# Minibinder design against a bacterial four-helix bundle

The target was a bacterial four-helix bundle protein, or possibly one domain of it. The site was a mostly helical surface mixing hydrophobic and polar side chains, and the binder was an 87-residue design with two helices.

Target sequence: MTLSIEVYRATSRFPVSERYGLTSQVRRAAVSVPSNIAEGFGREDTPDMLRFFRIARGSLFELRTQLLIARKLEFLPADDAPTELIEETDRVLQALIRSLQPDKPRPRHDKHPATTIELEVP

Starting binder: SSFSSVLFFLMIQLRALIPLLRQYKKAIKKLKKAKKDSDDDDDDDDDDIKKKKKKIKKLAKINHKLSKKILKTLEKVKEAKEKKKKQ

Structure prediction before any mutation:
């Protein structure tokens, strides 16, 4: 149920030269993902929800890159399960974002209001 | 290692969250399909229109319940962090 305090203590074992670099970036991204998903679901307005979900995806992209670097530097064991889980989370978020977006107007039948906010397509 | 510990906590959160997000996406798709079917039937009488409105309302209520369940799951993680800081 409760997370172990001993696990947090172990995070101080990174090499000094990498401690404030890669580990700090990974910790920041790992907090940012669930936090921005929660912010999105706390909003009643769909454009606001999408904005936060896209921020969460950005943090997932950063985290995926950081895991790639960690693997090449041999900080990460051979097990790629964390990377696979991150990629699965991104695929689900991407699909959710597409499901929440309004339909795109057809070029020759542009009868819908033009003010629909359409952000980046995954 | 400390790097692995950060990832372990993230993995626990994501494993709990992914199925809820999938359920929410499916509910959104069902709601959109129900609205599209309602718009396509021009020969409907009043009873058919009432049936389609009732289905849309039911699907919207399911989406609302799933959204609350997702927030509750994420709130549990926040409460665990706050208890750790108070100790």
């Amino acid at each position: 149920m409760t997370l172990s305090i001993e696990v947090y203590r172990a995070t101080s074992r990174f090499p000094v030269s990498e401690r404030y670099g890669l580990t700090s970036q990974v910790r920041r991204a790992a907090v940012s993902v669930p936090s921005n998903i929660a912010e999105g679901f706390g909003r009643e307005d769909t454009p606001d929800m999408l904005r936060f979900f896209r921020i969460a995806r950005g943090s997932l992209f950063e985290l995926r890159t950081q895991l790639l670097i960690a693997r090449k530097l041999e900080f990460l064991p051979a097990d790629d399960a964390p990377t696979e889980l991150i990629e699965e989370t991104d695929r689900v978020l991407q699909a959710l974002i597409r499901s929440l977006q309004p339909d795109k107007p057809r070029p020759r039948h542009d009868k819908h209001p033009a003010t629909t906010i359409e952000l980046e397509v995954p | 290692s400390s790097f692995s510990s950060v990832l372990f906590f993230l993995m626990i959160q994501l494993r709990a969250l992914i199925p809820l997000l999938r359920q929410y996406k499916k509910a959104i798709k069902k709601l959109k399909k129900a609205k599209k079917d309602s718009d396509d039937d021009d020969d409907d009488d009043d009873d058919d229109i009432k049936k389609k409105k009732k289905k849309i309302k039911k699907l919207a209520k399911i989406n609302h319940k799933l959204s609350k369940k997702i927030l509750k799951t994420l709130e549990k993680v926040k409460e665990a962090k706050e208890k750790k800081k108070k100790q």

Every structure was modelled, and every verdict on binding came from a computed assessment of the interface, not a measurement. Each step applied one or more swaps to the reference, the best design up to then, and was compared with it.

## Step 1: I18W

Binder Ile18, in helix 1, packed against target Leu85, Glu88 and Thr89. With tryptophan there, predicted affinity decreased sharply. The variant could not be placed reliably, perhaps because the indole was too bulky for this spot.

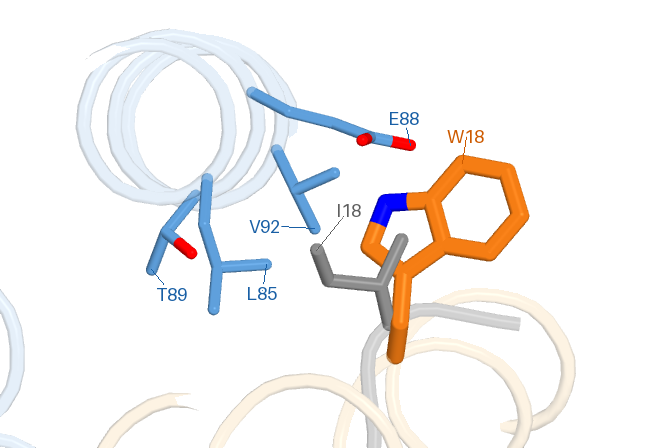
I18W beside target Leu85, Glu88, Thr89 and Val92, with the old side chain gray, the new one orange and the target's residues blue. Each close-up shows one of several predicted models, with close polar atoms joined by dashes; the description keeps to bonds found in a majority of the models.

## Step 2: F3L and Q13K

In binder helix 1, Phe3 lay on target Leu22, Val26, Ala70 and Leu76, and Gln13 on target Pro34. The pair was predicted to bind far worse, and its position was uncertain. Losing the aromatic ring or adding a charge could each have been responsible.

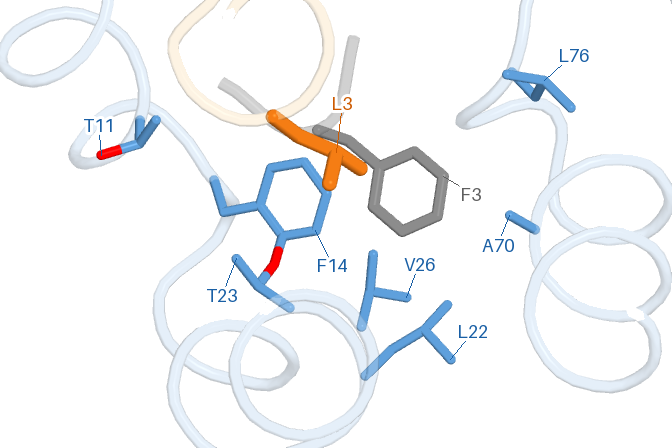
F3L, overlaid on the earlier pose, among target Leu22, Val26, Ala70 and Leu76.

## Step 3: K78L

Binder Lys78, in helix 2, had no lasting contact with the target. The swap was predicted to strengthen binding and became the reference. Leu78 reached target Pro34, whose nonpolar ring probably suited leucine better than lysine. Binder Leu14 also gained target Ile86, although binder Ile18 and Arg22 lost some packing.

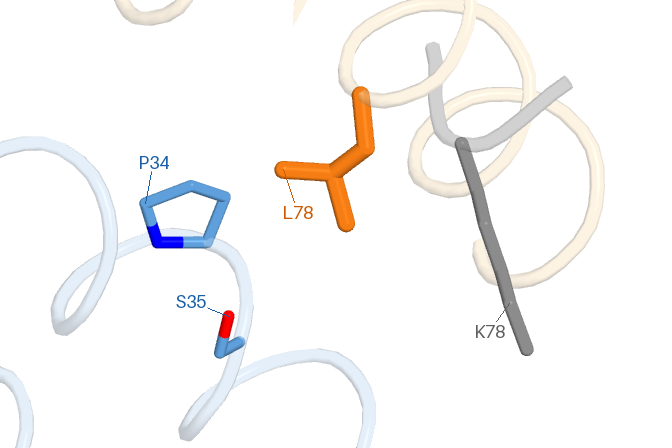
K78L beside target Pro34 and Ser35.

## Step 4: M11I, K36N and A60K

Binder Met11 touched target Ala81, Pro82 and Leu85, while binder Lys36 and Ala60 had no steady partners. The modelled interface improved, and all three swaps were carried forward. Ile11 kept Pro82 and Leu85, Asn36 grazed target Asp103, and Lys60 stayed free. These contacts did not explain the gain, and no swap could be credited alone.

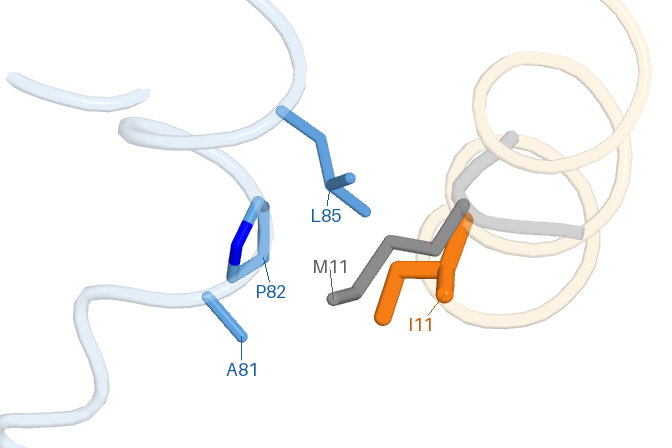
M11I beside target Ala81, Pro82 and Leu85.

## Step 5: I18V

Binder Ile18 now rested on target Glu88 and Thr89. When it was shortened to valine, computed binding went down steeply. Val18 kept both partners, but binder Leu21 lost target Ile37 and Leu93, and binder Ser67 lost its hydrogen bond to the backbone of target Phe41. The cost may have come from these changes elsewhere.

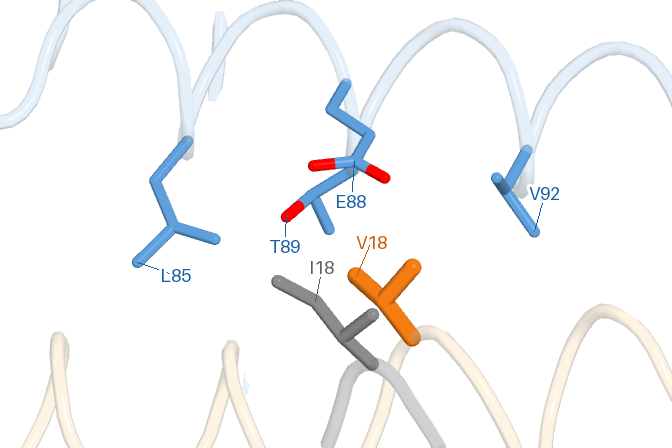
I18V beside target Leu85, Glu88, Thr89 and Val92.

## Step 6: V6M, L7A and L74K

Binder Val6 touched target Val26 and Arg27, binder Leu7 touched target Leu76, and binder Leu74 covered target Ile37 and Ala38. The modelled interface deteriorated badly, leaving no dependable pose. Placing a charge against a hydrophobic patch was a plausible cause, though inseparable from the two helix 1 swaps.

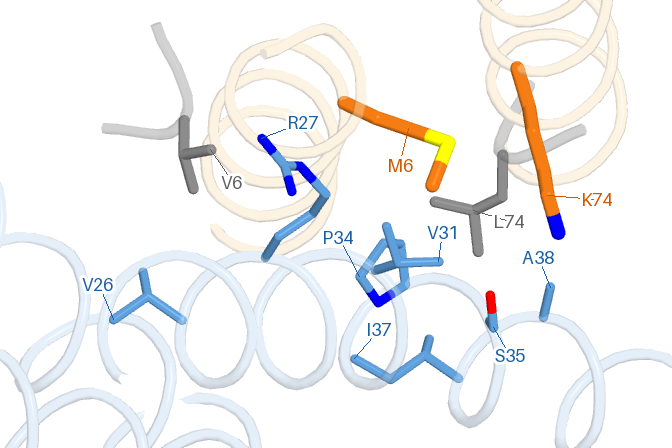
V6M and L74K, overlaid on the earlier pose, near target Val26, Arg27, Ile37 and Ala38.

## Step 7: L21K

Binder Leu21 sat among target Ile37, Phe41, Val92 and Leu93. Lysine was predicted to weaken binding greatly, and no trustworthy complex emerged. This hydrophobic pocket probably offered nothing to offset burying a charge.

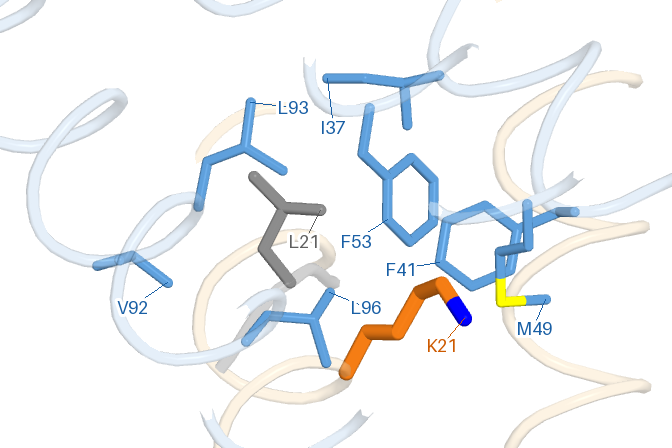
L21K, overlaid on the earlier pose, among target Ile37, Phe41, Val92 and Leu93.

## Step 8: L21W and I28F

Aromatics replaced binder Leu21, in that same pocket, and binder Ile28, which lay on target Ser99 and Leu100. Predicted affinity decreased by a wide margin, and the placement was unreliable. Both swaps preserved hydrophobicity, so excess bulk at either position was the likelier problem.

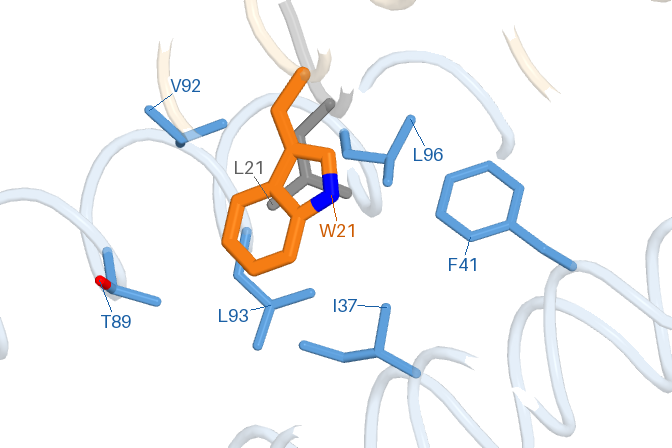
L21W among target Ile37, Phe41, Val92 and Leu93.

## Step 9: F3V and D39N

Binder Phe3 spanned target Leu22, Thr23, Val26, Ala70 and Phe75, whereas binder Asp39 had no regular contact. This variant was predicted to bind worse. Val3 reached only target Thr23 and Leu76, and Asn39 remained free. Valine may have underfilled the ring's space, although it was not tested alone.

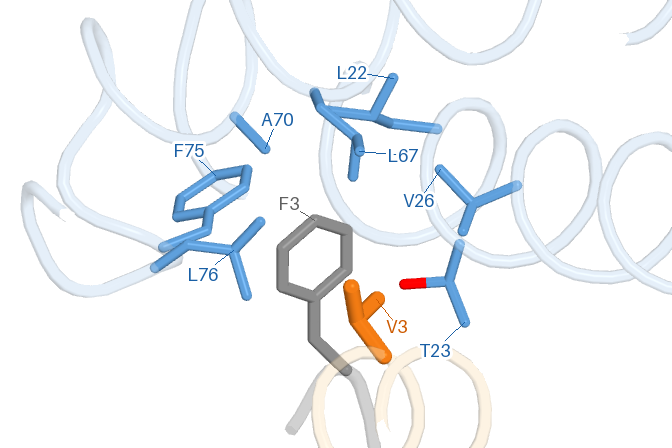
F3V among target Leu22, Thr23, Val26, Ala70, Phe75 and Leu76.

## Step 10: S2K, V6E and L21V

Binder Ser2 hydrogen-bonded to target Arg27, binder Val6 lay on target Val26 and Arg27, and binder Leu21 filled its pocket. Computed binding went far down, with no credible pose. Lysine near arginine, glutamate against valine and an underfilled pocket were all possible causes.

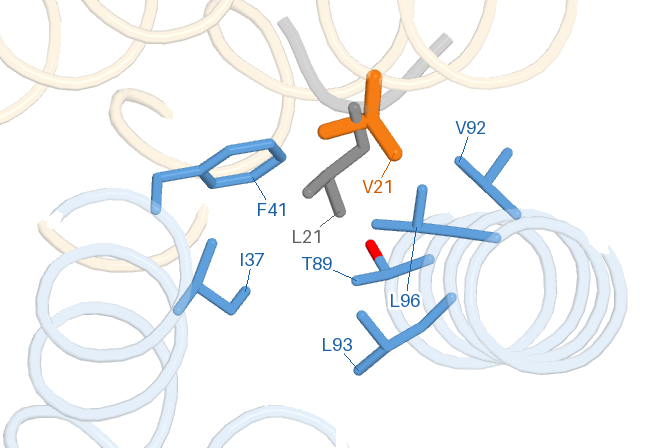
L21V among target Ile37, Phe41, Val92 and Leu93.

## Step 11: V6H

Binder Val6, against target Val26 and Arg27, was now changed alone. Predicted affinity decreased substantially. His6 retained Arg27 but lost Val26, and binder Leu21 slipped off target Ile37. The position seemed to prefer a compact nonpolar side chain.

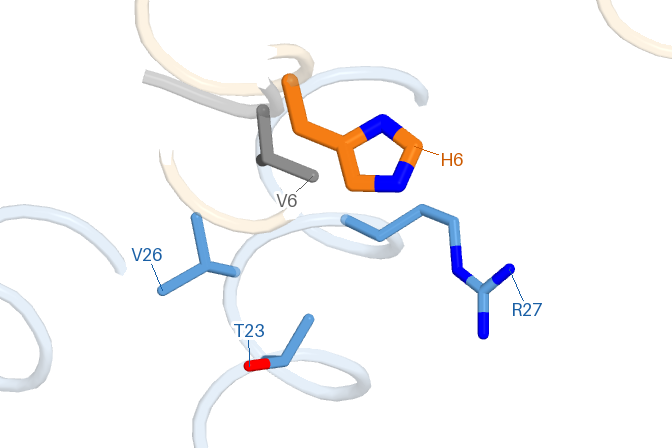
V6H beside target Thr23, Val26 and Arg27.

## Step 12: L10Y, D39E and D46K

Binder Leu10 packed against target Ala30 and Leu63, while binder Asp39 and Asp46 had no steady partners. Together the swaps were predicted to weaken binding severely. Tyr10 added target Val33, and Glu39 and Lys46 stayed free, but binder Leu17 and Leu21 both lost target Ile37. The larger ring may have unseated the helix, though the other swaps could have contributed.

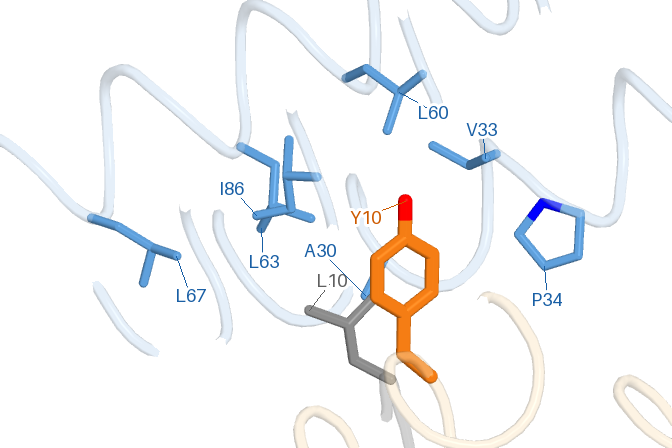
L10Y near target Ala30, Val33 and Leu63.

## Step 13: N36W

Binder Asn36 only brushed target Asp103. With tryptophan, the modelled interface deteriorated greatly. Trp36 found no stable partner and the binder shifted, losing the contact of its Leu21 with target Leu93 and its Ser67 hydrogen bond. Why such a peripheral swap moved the binder was unclear.

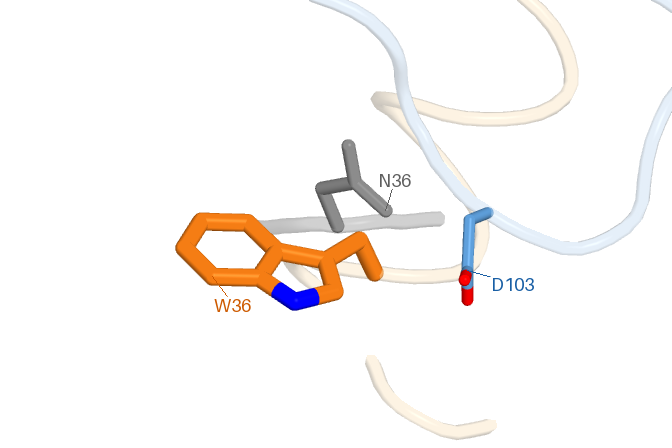
N36W near target Asp103.

## Step 14: D39E and L71Q

Binder Asp39 had no lasting contact, and binder Leu71, in helix 2, touched target Ala38. Computed binding went up, and this variant became the reference. Glu39 remained free, Gln71 lay on target Phe41 and Gly42, and binder Leu78 gained target Ser35. Glutamine may have suited the exposed backbone around the glycine, but its share of the gain was not isolated.

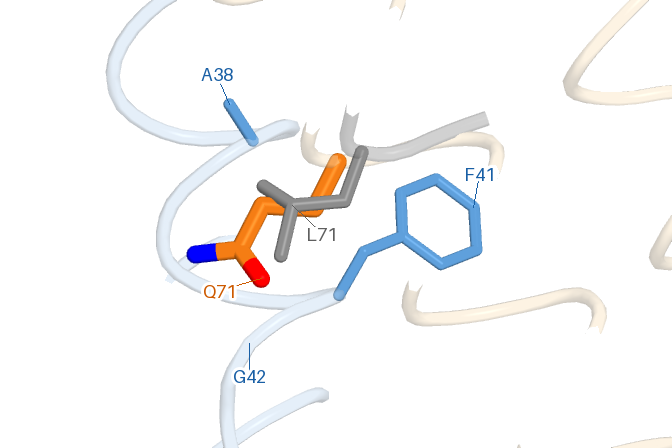
L71Q beside target Ala38, Phe41 and Gly42.

## Step 15: D41A, S67T and K81L

Binder Ser67 hydrogen-bonded to the backbone of target Phe41, while the binder's Asp41, in the loop, and Lys81 had no steady contacts. The combination was predicted to bind much worse. Thr67 touched Phe41 without the bond, Ala41 stayed free, and Leu81 reached target Val31. The binder shifted, and its Phe9 lost target Ala30 and Val31. Either the added methyl or the new leucine might have displaced it.

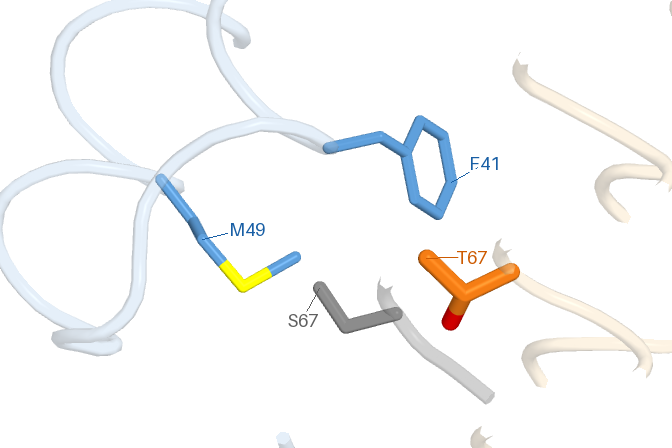
S67T beside target Phe41 and Met49.

## Step 16: I18V

Binder Ile18, still on target Glu88 and Thr89, was shortened again in the newer reference. Predicted affinity was essentially unchanged, and the swap was not kept. Val18 held only Thr89, and binder Tyr24 lost target Met49, but the Leu21 contacts and Ser67 bond survived. The contrast with step 5 suggested that valine's cost depended on the rest of the binder.

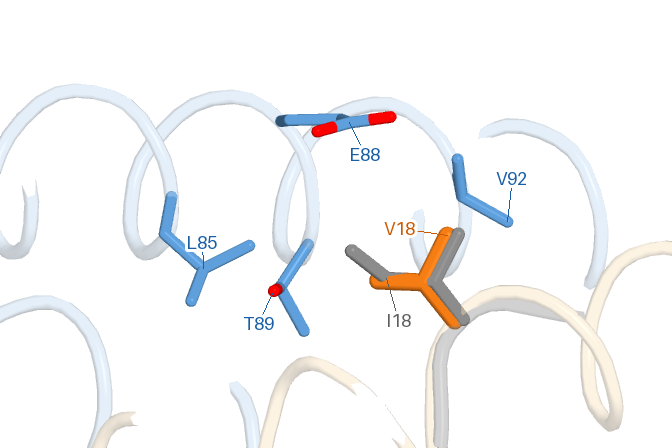
I18V near target Leu85, Glu88, Thr89 and Val92.

## Step 17: L10Y and E79K

Binder Leu10 still lay on target Ala30 and Leu63, and binder Glu79 had no regular partner. The modelled interface deteriorated. Lys79 stayed free, while Tyr10 left Leu63 to lie on target Arg27, Ala30 and Val31, and binder Val6 lost target Val26 and Arg27. Both tyrosine variants disturbed helix 1 packing, which hinted at crowding, though neither isolated the swap.

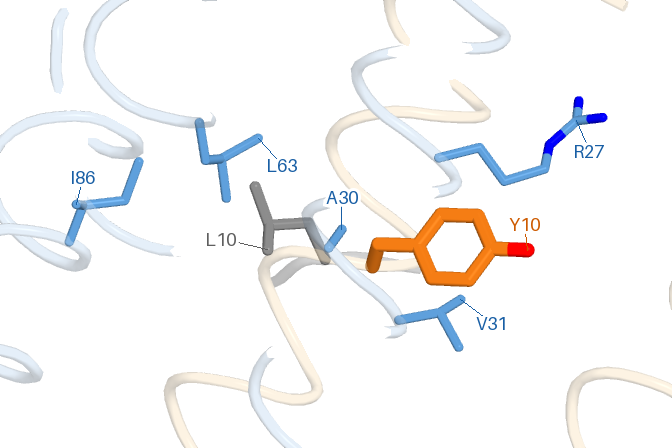
L10Y near target Arg27, Ala30, Val31 and Leu63.

## The resulting design

The best design came from step 14 and carried M11I, K36N, D39E, A60K, L71Q and K78L. It was predicted to bind far better than the start, with a confidently modelled interface.

Final binder: SSFSSVLFFLIIQLRALIPLLRQYKKAIKKLKKAKNDSEDDDDDDDDDIKKKKKKIKKLKKINHKLSKKIQKTLEKVLEAKEKKKKQ

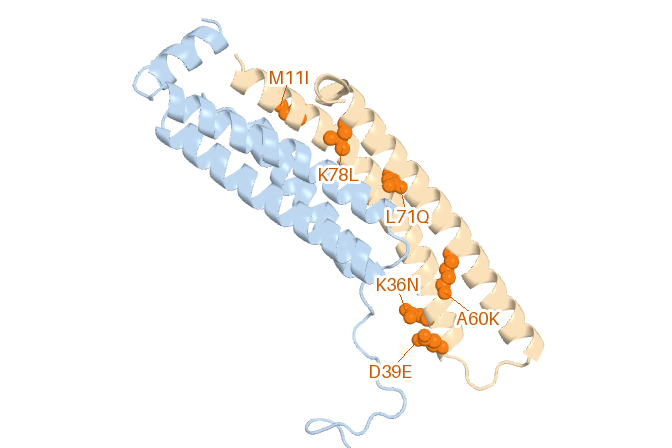
The final complex, with the target pale blue, the binder pale orange and side chains that differ from the start as orange spheres.

## What the predictions favored

The predictions favored closely fitted hydrophobic side chains along binder helix 1: an aromatic at position 3 near target Leu22 and Phe75, valine at 6 against target Val26, and leucine at 10 against target Leu63. Binder Ile11, Leu14 and Ile18 covered the stretch from target Pro82 to Thr89, and binder Leu21 filled the pocket around target Ile37, Phe41 and Val92.

On helix 2, the favored design had leucines at 74 and 78, over target Ile37 and Pro34, with Ser67 bonding to the backbone of target Phe41 and Gln71 nearby. Modelled salt bridges joined binder Arg22, Lys32 and Lys68 to target Glu88, Asp103 and Glu44, respectively, although none was tested directly.

The clearest things to avoid, by these predictions, were lysine at 21, histidine at 6 and tryptophan at 18 or 36. Grouped swaps also cautioned against shrinking position 3 or enlarging position 10, and valine at 18 was at best neutral.